User: The target is a putative O-linked N-acetylglucosamine transferase of the SPINDLY family, from Shimia.

Target sequence: MTLMKSALAVCLAATIAGPALSAGGGGETPKPKTVVCTDGKVFSESKGKCVVQQDSALTDEDYFKTLRSLAYAGENEAAQELLQLLNDPNSDLALTYWGFTHRRLGDVETGMAYYNKALQQNPDNILARSYMGQAFVEAGRLDLARTQLHEIRTRGGENTWAEASLSEAIKTGTTFNY

Starting binder: DDELERDARRVIEAARAGDDDPEEAFEALKEMLRLFEENFPGQPMSDVMLELFRQLQSLYREYEEALR

Predicted starting complex, target first:
Amino acid sequence: MTLMKSALAVCLAATIAGPALSAGGGGETPKPKTVVCTDGKVFSESKGKCVVQQDSALTDEDYFKTLRSLAYAGENEAAQELLQLLNDPNSDLALTYWGFTHRRLGDVETGMAYYNKALQQNPDNILARSYMGQAFVEAGRLDLARTQLHEIRTRGGENTWAEASLSEAIKTGTTFNY
Amino acid sequence: DDELERDARRVIEAARAGDDDPEEAFEALKEMLRLFEENFPGQPMSDVMLELFRQLQSLYREYEEALR
Repeated sequence: MTLMKSALAVCLAATIAGPALSAGGGGETPKPKTVVCTDGKVFSESKGKCVVQQDSALTDEDYFKTLRSLAYAGENEAAQELLQLLNDPNSDLALTYWGFTHRRLGDVETGMAYYNKALQQNPDNILARSYMGQAFVEAGRLDLARTQLHEIRTRGGENTWAEASLSEAIKTGTTFNY
Repeated sequence: DDELERDARRVIEAARAGDDDPEEAFEALKEMLRLFEENFPGQPMSDVMLELFRQLQSLYREYEEALR
């Protein structure tokens, strides 16, 4: 590693056998913004720690932070467990992640239905439009994907992740598989 | 903000240098893209952050193809 070599010219003499030294450098994964809990627990902002699901301290905001992280990591069924625990299960954000998780589990028809419900509730939901547009790219319907990109741009979504991600997907004809 | 920018630059630099295990670099690229999604789903990125995001996307595509 170029950075390790220049930073570790002194360190080569001391504790090089240590596993942490061999792992140092630019290959480290970035720290996630959301605290990742184990055993299905959810991080409670008010308590500052992981608590069991349905703990009385958990807010929908707490649930969304964890379920979003699970969904992005491909833990879609675990994310759906938390979606079922929301106090407001029909918010446009809840419907967006129902759509996302169903689509990632291979049930594209159900996923698209949830995106449409999210947009019926809030037509300015930029994230739902981006996810739906990316589903259109995967289906080869670039005409419909471009419609969603236009809607994102006219609804204040310029230079957001939602716009940039969909624009790239349309350009390349493929989406990102995180 | 400043942390995400710093991390993005670090991951981009490492991926371009090519000194790391390609699968490890690819995992770092994926995690950076997830963090951008989490931080800017409906909020505008600065010009700097948008440029970094586009570089991450390009490197992701390169590594994805190389590891296929």

Every structure and outcome here is a computed prediction, with no binding measurements behind it.

The first trial changes the binder's Lys30 to Ala and Phe36 to Tyr. What should that do to target engagement?

Reply: Probably much weaker engagement, so the starting binder remains the working design. In helix 2, Lys30 lies against the target's Tyr178, while Phe36 just grazes target Trp161. The variant has no reliable predicted placement. Shortening the lysine may cost packing, or the added hydroxyl may fit poorly.

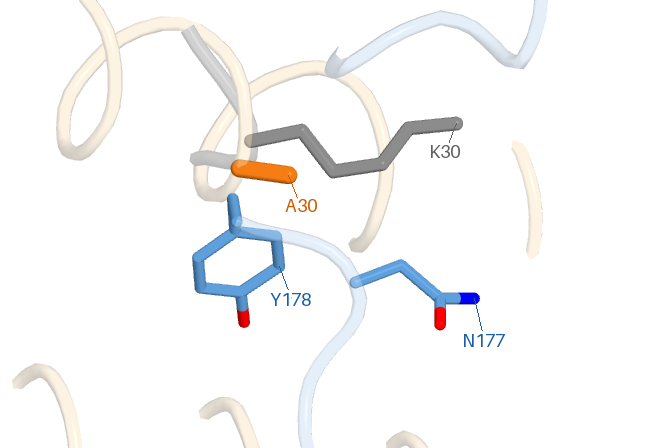
Lys30 to Ala near target Asn177 and Tyr178, with the old side chain gray, the new one orange and target residues blue. In every panel, a dashed line is a polar contact in that particular model; the text counts only contacts that most of the models share.

User: Is binding lost with Glu37 to Arg, Phe53 to Tyr and Arg61 to Pro?

Reply: Yes, predicted binding declines sharply. Glu37, in helix 2, hydrogen-bonds to target Tyr131. In helix 3, Phe53 rests on target Trp161 and Ala164, and Arg61 hydrogen-bonds to target Thr172, Thr174 and the Thr175 backbone. No dependable complex emerges for the variant. Charge reversal and a helix-breaking proline are both plausible causes.

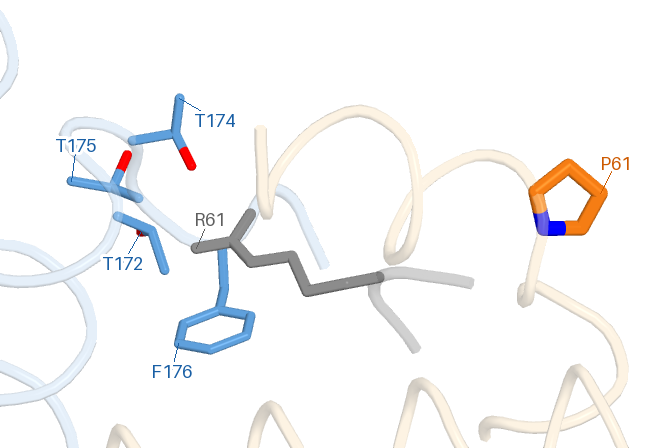
Arg61 to Pro, overlaid on the earlier pose, with target Thr172, Thr174, Thr175 and Phe176.

User: What affinity change is expected from Glu37 to Val with Tyr60 to Leu?

Reply: A predicted decrease. The binder shifts, and Val37 still touches target Tyr72 and Trp161 but cannot hydrogen-bond to Tyr131. In helix 3, Tyr60 sits against target Phe176 and bonds to the Asn177 backbone, whereas Leu60 makes no lasting contact. Both replacements remove a polar anchor, so either could be responsible.

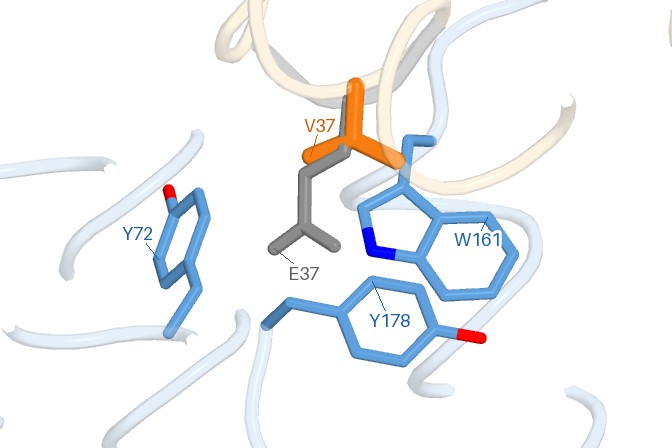
Glu37 to Val, with the old binder overlaid on the new pose, beside target Tyr72, Trp161 and Tyr178.

User: Which way do Val11 to Ile and Glu23 to Ala shift affinity?

Reply: Upward; affinity likely rises, and this becomes the working design. Val11, in helix 1, touches target Pro30, and the larger isoleucine also reaches Gly27 in that loop. Position 23, in helix 2, has no regular contact before or after. The binder also moves, its Asp1 forming a salt bridge with target Lys33. Extra nonpolar packing may help, though alanine could contribute by favoring the helix.

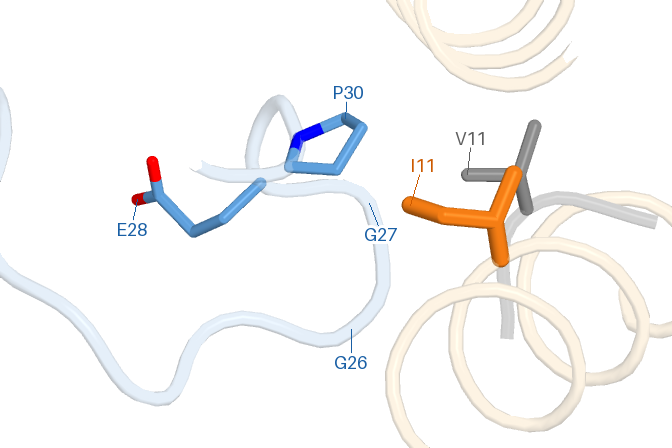
Val11 to Ile beside target Gly26, Gly27, Glu28 and Pro30.

User: How would Arg9 to Glu and Arg34 to Tyr affect engagement?

Reply: Probably far weaker engagement. Position 9, in helix 1, stays clear of the target. Arg34, in helix 2, lies against target Tyr72 and Tyr178 and bonds to the latter's backbone. Tyr34 touches target Ser69 and Tyr72 but lets go of Tyr178, and helix 1 loses contacts as the binder shifts. A rigid ring may be a poor substitute for arginine's flexible reach.

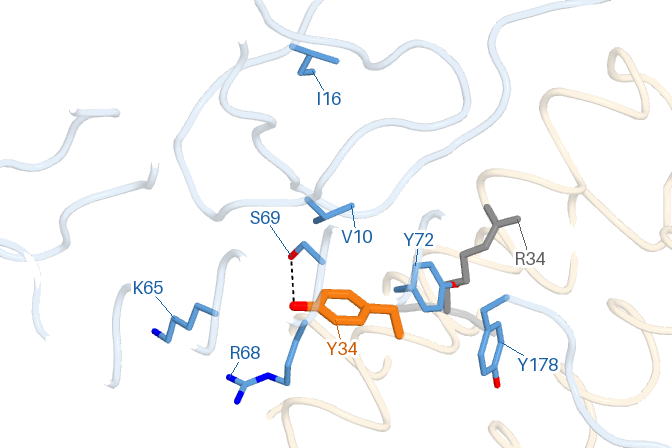
Arg34 to Tyr, with target residues including Arg68, Ser69, Tyr72 and Tyr178.

User: Is binding lost with Glu37 to Ala alone?

Reply: Yes, modelled binding falls steeply, and the variant has no convincing position on the target. Glu37 fits among target Tyr72, Tyr131 and Trp161, accepting a hydrogen bond from Tyr131. Alanine offers neither the length nor the carboxylate. This single replacement suggests that the site needs glutamate's reach and polar tip, consistent with the arginine and valine variants.

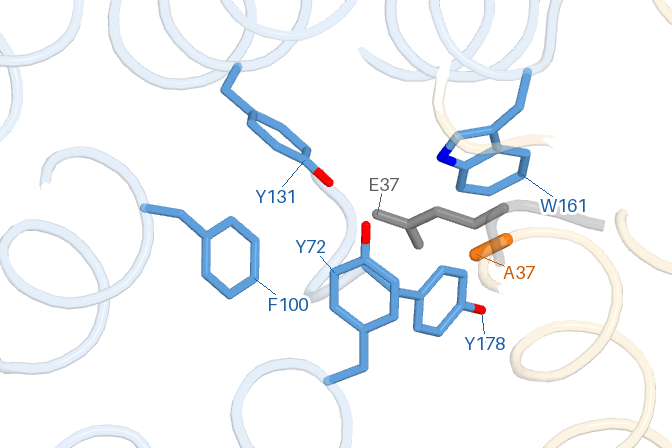
Glu37 to Ala among target Tyr72, Phe100, Tyr131, Trp161 and Tyr178.

User: What is the expected affinity change for Glu31 to Arg, Leu35 to Val and Phe40 to Lys?

Reply: A large predicted decrease. In helix 2, Glu31 touches target Thr29 and Pro30, and Leu35 touches Pro30 and Pro32. The binder's loop residue Phe40 makes a backbone hydrogen bond with target Trp161. None of the new residues keeps a stable contact, and the binder moves. Its hold on the proline-containing loop seems to suffer, but the blame cannot be divided.

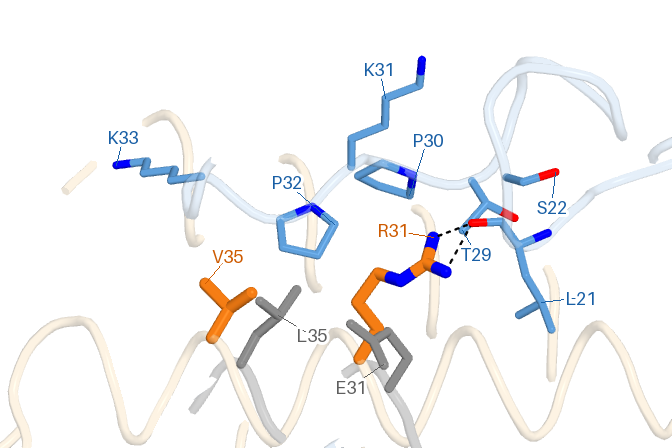
Glu31 to Arg and Leu35 to Val, with target residues including Thr29, Pro30, Lys31 and Pro32.

User: In which direction does Met45 to Phe move affinity?

Reply: Upward; affinity likely rises, and Phe45 joins the working design. Met45, in the loop between helices 2 and 3, touches target Thr160 and shares a backbone hydrogen bond with Asn159. Phenylalanine keeps both and also reaches target Trp161, so aromatic packing is a reasonable explanation. The binder resettles too, with helix 1 trading some contacts for new ones at target Lys31.

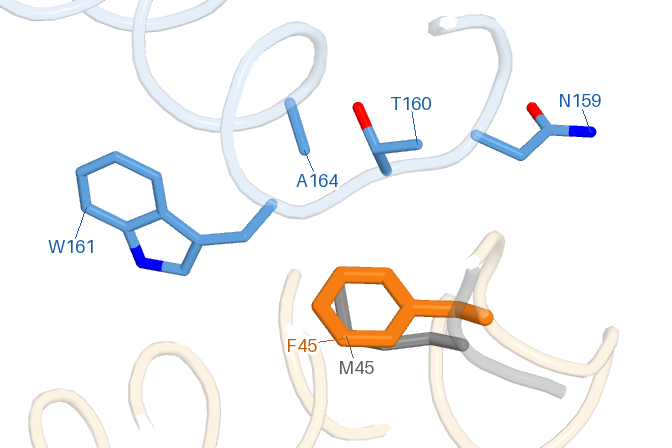
Met45 to Phe beside target Asn159, Thr160, Trp161 and Ala164.

User: Predict the consequence of Asp7 to Phe for engagement.

Reply: Probably much weaker engagement. In the working design, Asp7 of helix 1 touches target Pro32 and hydrogen-bonds to the Lys33 backbone. The variant cannot be placed with confidence. A phenyl ring cannot make that bond and may be too bulky for this lysine-rich loop.

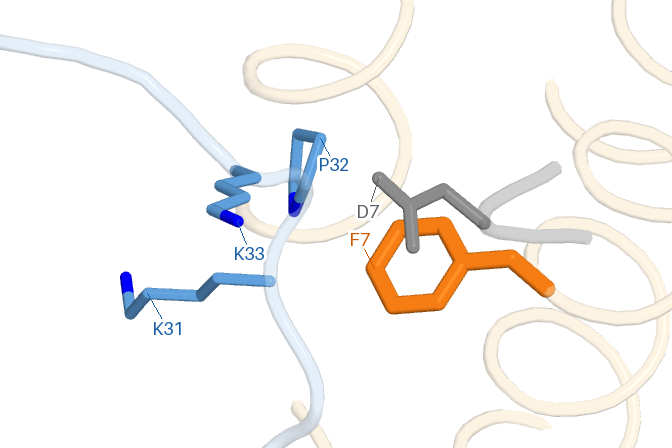
Asp7 to Phe, overlaid on the earlier pose, with target Lys31, Pro32 and Lys33.

User: Is binding lost with Arg34 to Tyr and Arg61 to His?

Reply: Yes, predicted binding declines. Tyr34 again gives up target Tyr178, although it keeps Tyr72 and bonds to target Thr34. Arg61 bonds to the target's threonines at 172, 174 and 175 and lies against Phe176, while His61 only touches Glu168. Histidine appears too short to span that network, though both replacements may contribute.

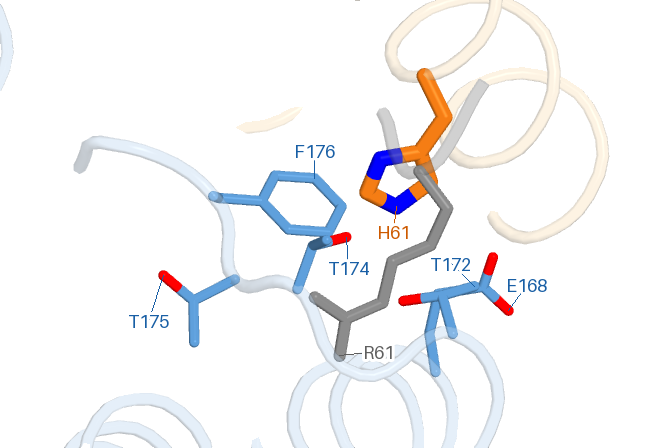
Arg61 to His near target Glu168, Thr172, Thr174, Thr175 and Phe176.

User: What affinity change should Glu31 to Gln and Leu33 to Arg bring?

Reply: A large decrease is expected, and the modelled arrangement becomes uncertain. Both sit in helix 2, where Glu31 now touches target Pro32 and bonds to Thr34, and Leu33 rests on target Tyr178. Glutamine removes a negative charge, while arginine puts a positive one into a nonpolar contact. Either could be disruptive.

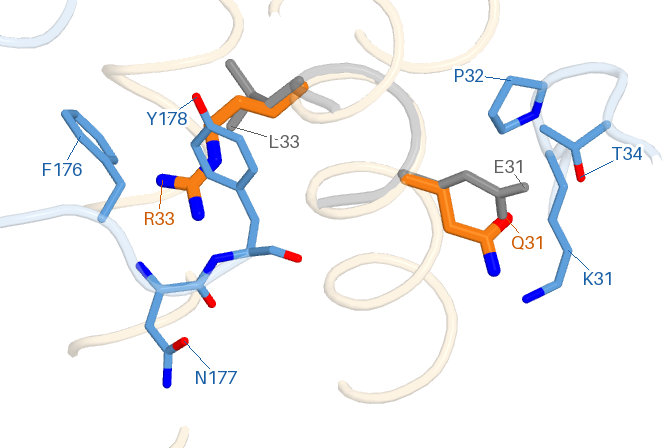
Glu31 to Gln and Leu33 to Arg, overlaid on the earlier pose, with target residues including Pro32, Thr34 and Tyr178.

User: Which way does affinity go with Glu24 to Asp, Glu31 to Asp and Phe53 to Tyr?

Reply: Downward; affinity likely drops. The shorter helix 2 acids still touch the target, but Asp24 loses the hydrogen bond to target Thr29 and Asp31 the one to Thr34. Tyr53 preserves the packing against target Trp161 and Ala164 and adds a bond to Trp161. The lost reach may outweigh that gain, though tyrosine's own effect is unresolved.

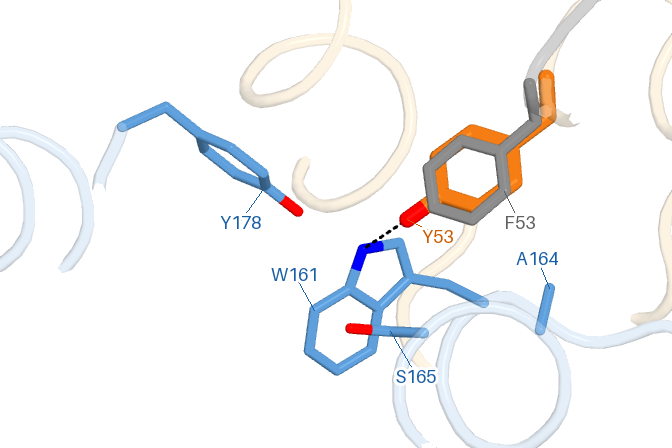
Phe53 to Tyr beside target Trp161, Ala164, Ser165 and Tyr178.

User: What would Pro44 to Lys do to engagement?

Reply: Probably weaken it greatly. Pro44, in the binder's loop, lies against target Asn159 and Thr160, and the lysine variant gives no trustworthy pose. Proline restricts the backbone, so in this sequence it may help hold the neighboring Phe45 in place.

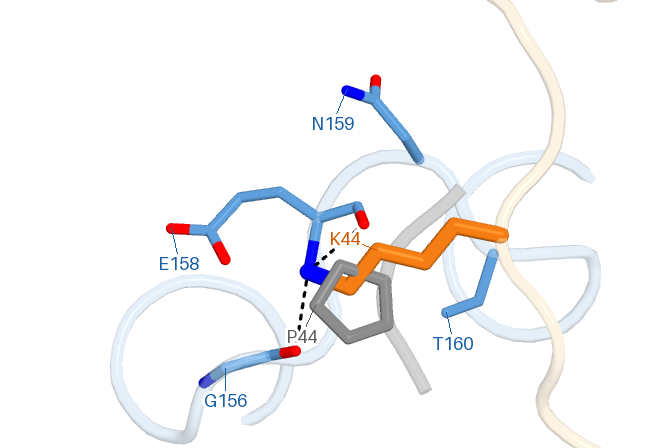
Pro44 to Lys near target Gly156, Glu158, Asn159 and Thr160.

User: Is binding lost with Leu33 to Ile, Glu38 to Trp and Phe45 to Tyr?

Reply: Yes, computed binding declines sharply. Ile33 keeps target Tyr178, and Tyr45 keeps the contacts of Phe45. In helix 2, Glu38 lies against target Lys65 and Arg68; tryptophan also reaches Glu61 and Phe64 but removes the complementary charge. The binder's Glu37 leaves target Tyr72 and bonds to Arg68 and Tyr97. That rearrangement may matter, but the contacts do not clearly explain so large a drop.

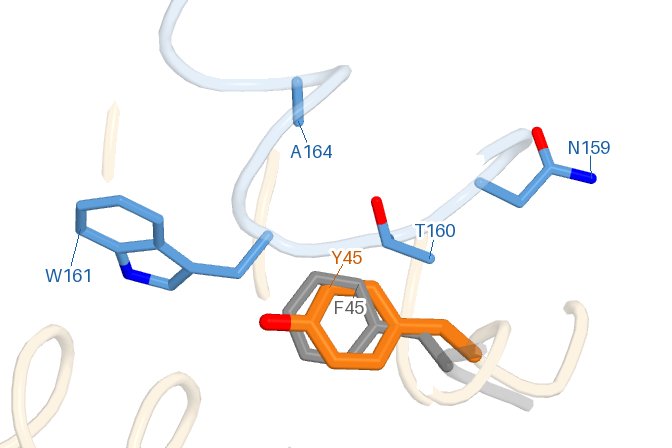
Phe45 to Tyr beside target Asn159, Thr160, Trp161 and Ala164.

User: What is the expected affinity change for Leu33 to Arg with Arg61 to His?

Reply: A large predicted decrease. Arg33 swaps packing on target Tyr178 for a hydrogen bond to it and touches Trp161. His61 abandons the target's threonines and only brushes Glu168. As the binder shifts, its Glu37 loses the bond to target Tyr131 and its Phe45 leaves Trp161, suggesting that the disturbance spreads across the interface.

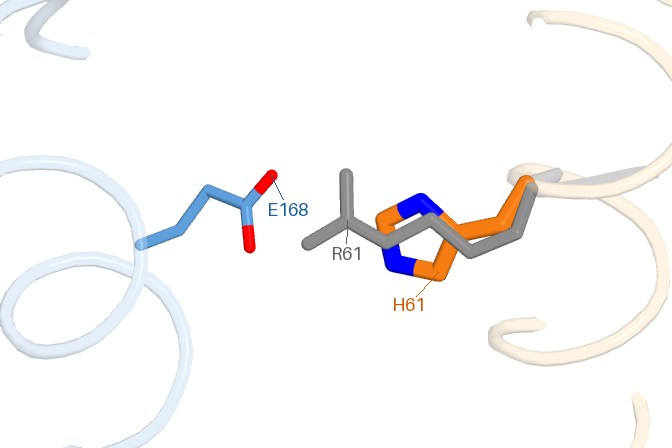
Arg61 to His, with the old binder overlaid on the new pose, near target Glu168.

User: In which direction do Pro22 to Glu, Pro44 to Lys and Gln57 to Met shift affinity?

Reply: Upward; affinity likely rises, and all three enter the working design. Position 22, in helix 2, remains away from the target. Lys44 trades proline's packing for hydrogen bonds to the backbone of target Gly156 and Glu158. In helix 3, Met57 touches target Glu168 and Phe176 as glutamine does, but its nonpolar chain may suit the ring better. The binder shifts, bringing its Leu33 onto Phe176. Since Lys44 alone fares badly, its effect apparently depends on the accompanying replacements, and none can take sole credit.

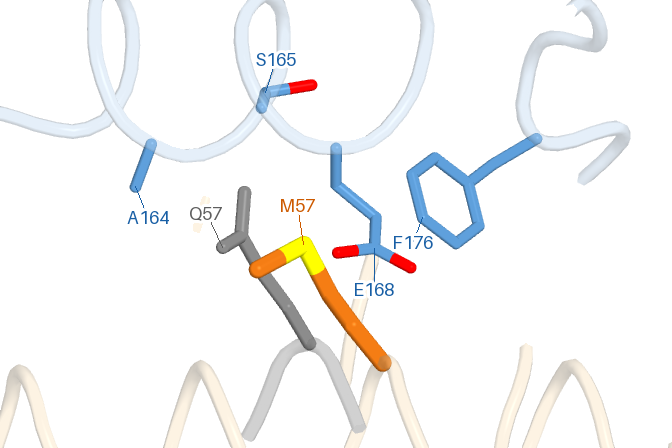
Gln57 to Met beside target Ala164, Ser165, Glu168 and Phe176.

User: How would Phe26 to Arg, Phe40 to Pro and Gly42 to Asp affect engagement?

Reply: Probably far weaker engagement. Position 26, in helix 2, has no persistent target contact either way. In the loop, Pro40 loses phenylalanine's faint contact with target Trp161, while Asp42 grazes target Thr160, as glycine does, and also Ile126. The binder shifts, and its Arg34 leaves target Tyr178. These modest changes explain little; the binder's own fold may be strained.

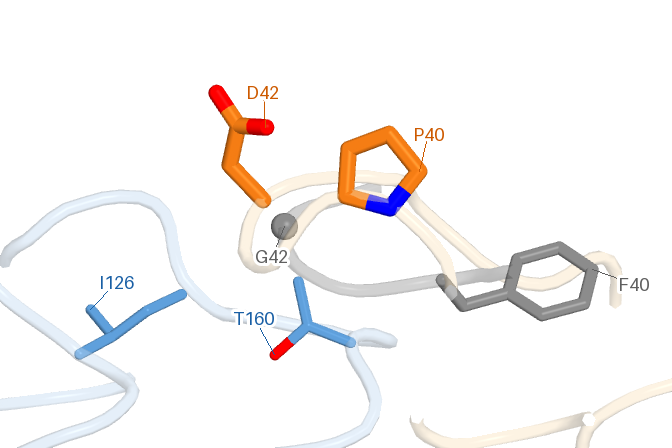
Gly42 to Asp and Phe40 to Pro, with the old binder overlaid on the new pose, near target Ile126 and Thr160.

User: Which design is best overall?

Reply: The one carrying Val11 to Ile, Pro22 to Glu, Glu23 to Ala, Pro44 to Lys, Met45 to Phe and Gln57 to Met. It is predicted to bind far better than the starting binder, with a confidently modelled interface.

Final binder: DDELERDARRIIEAARAGDDDEAEAFEALKEMLRLFEENFPGQKFSDVMLELFRQLMSLYREYEEALR

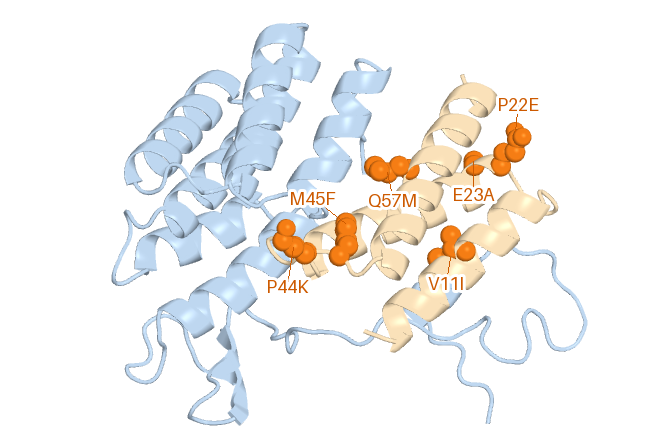
The whole final complex, with the target pale blue, the binder pale orange and side chains that differ from the start as orange spheres.

User: What does this target want from a binder?

Reply: The predictions favor nonpolar packing on its aromatic residues, held in place by polar side chains with enough reach. Single replacements give the clearest support to the binder's Glu37, bonded to target Tyr131, and Phe45, against target Trp161. They also favor Asp7 over a bulky ring beside the loop around target Pro30.

Evidence from combined replacements is less direct. It favors the binder's Leu33 and Arg34 at target Tyr178, Met57 and Tyr60 at target Phe176, and Arg61 along the target's threonines. Binder Phe53 supplies further packing on target Trp161, while Arg10 and Leu35 hold the Pro30 loop.

The predictions argue against shortening Glu37 or Arg61, putting a charge at binder position 33 or tyrosine at 34, and trimming the helix 2 glutamates. Lys44 is favored only alongside the replacements that accompany it in the final design.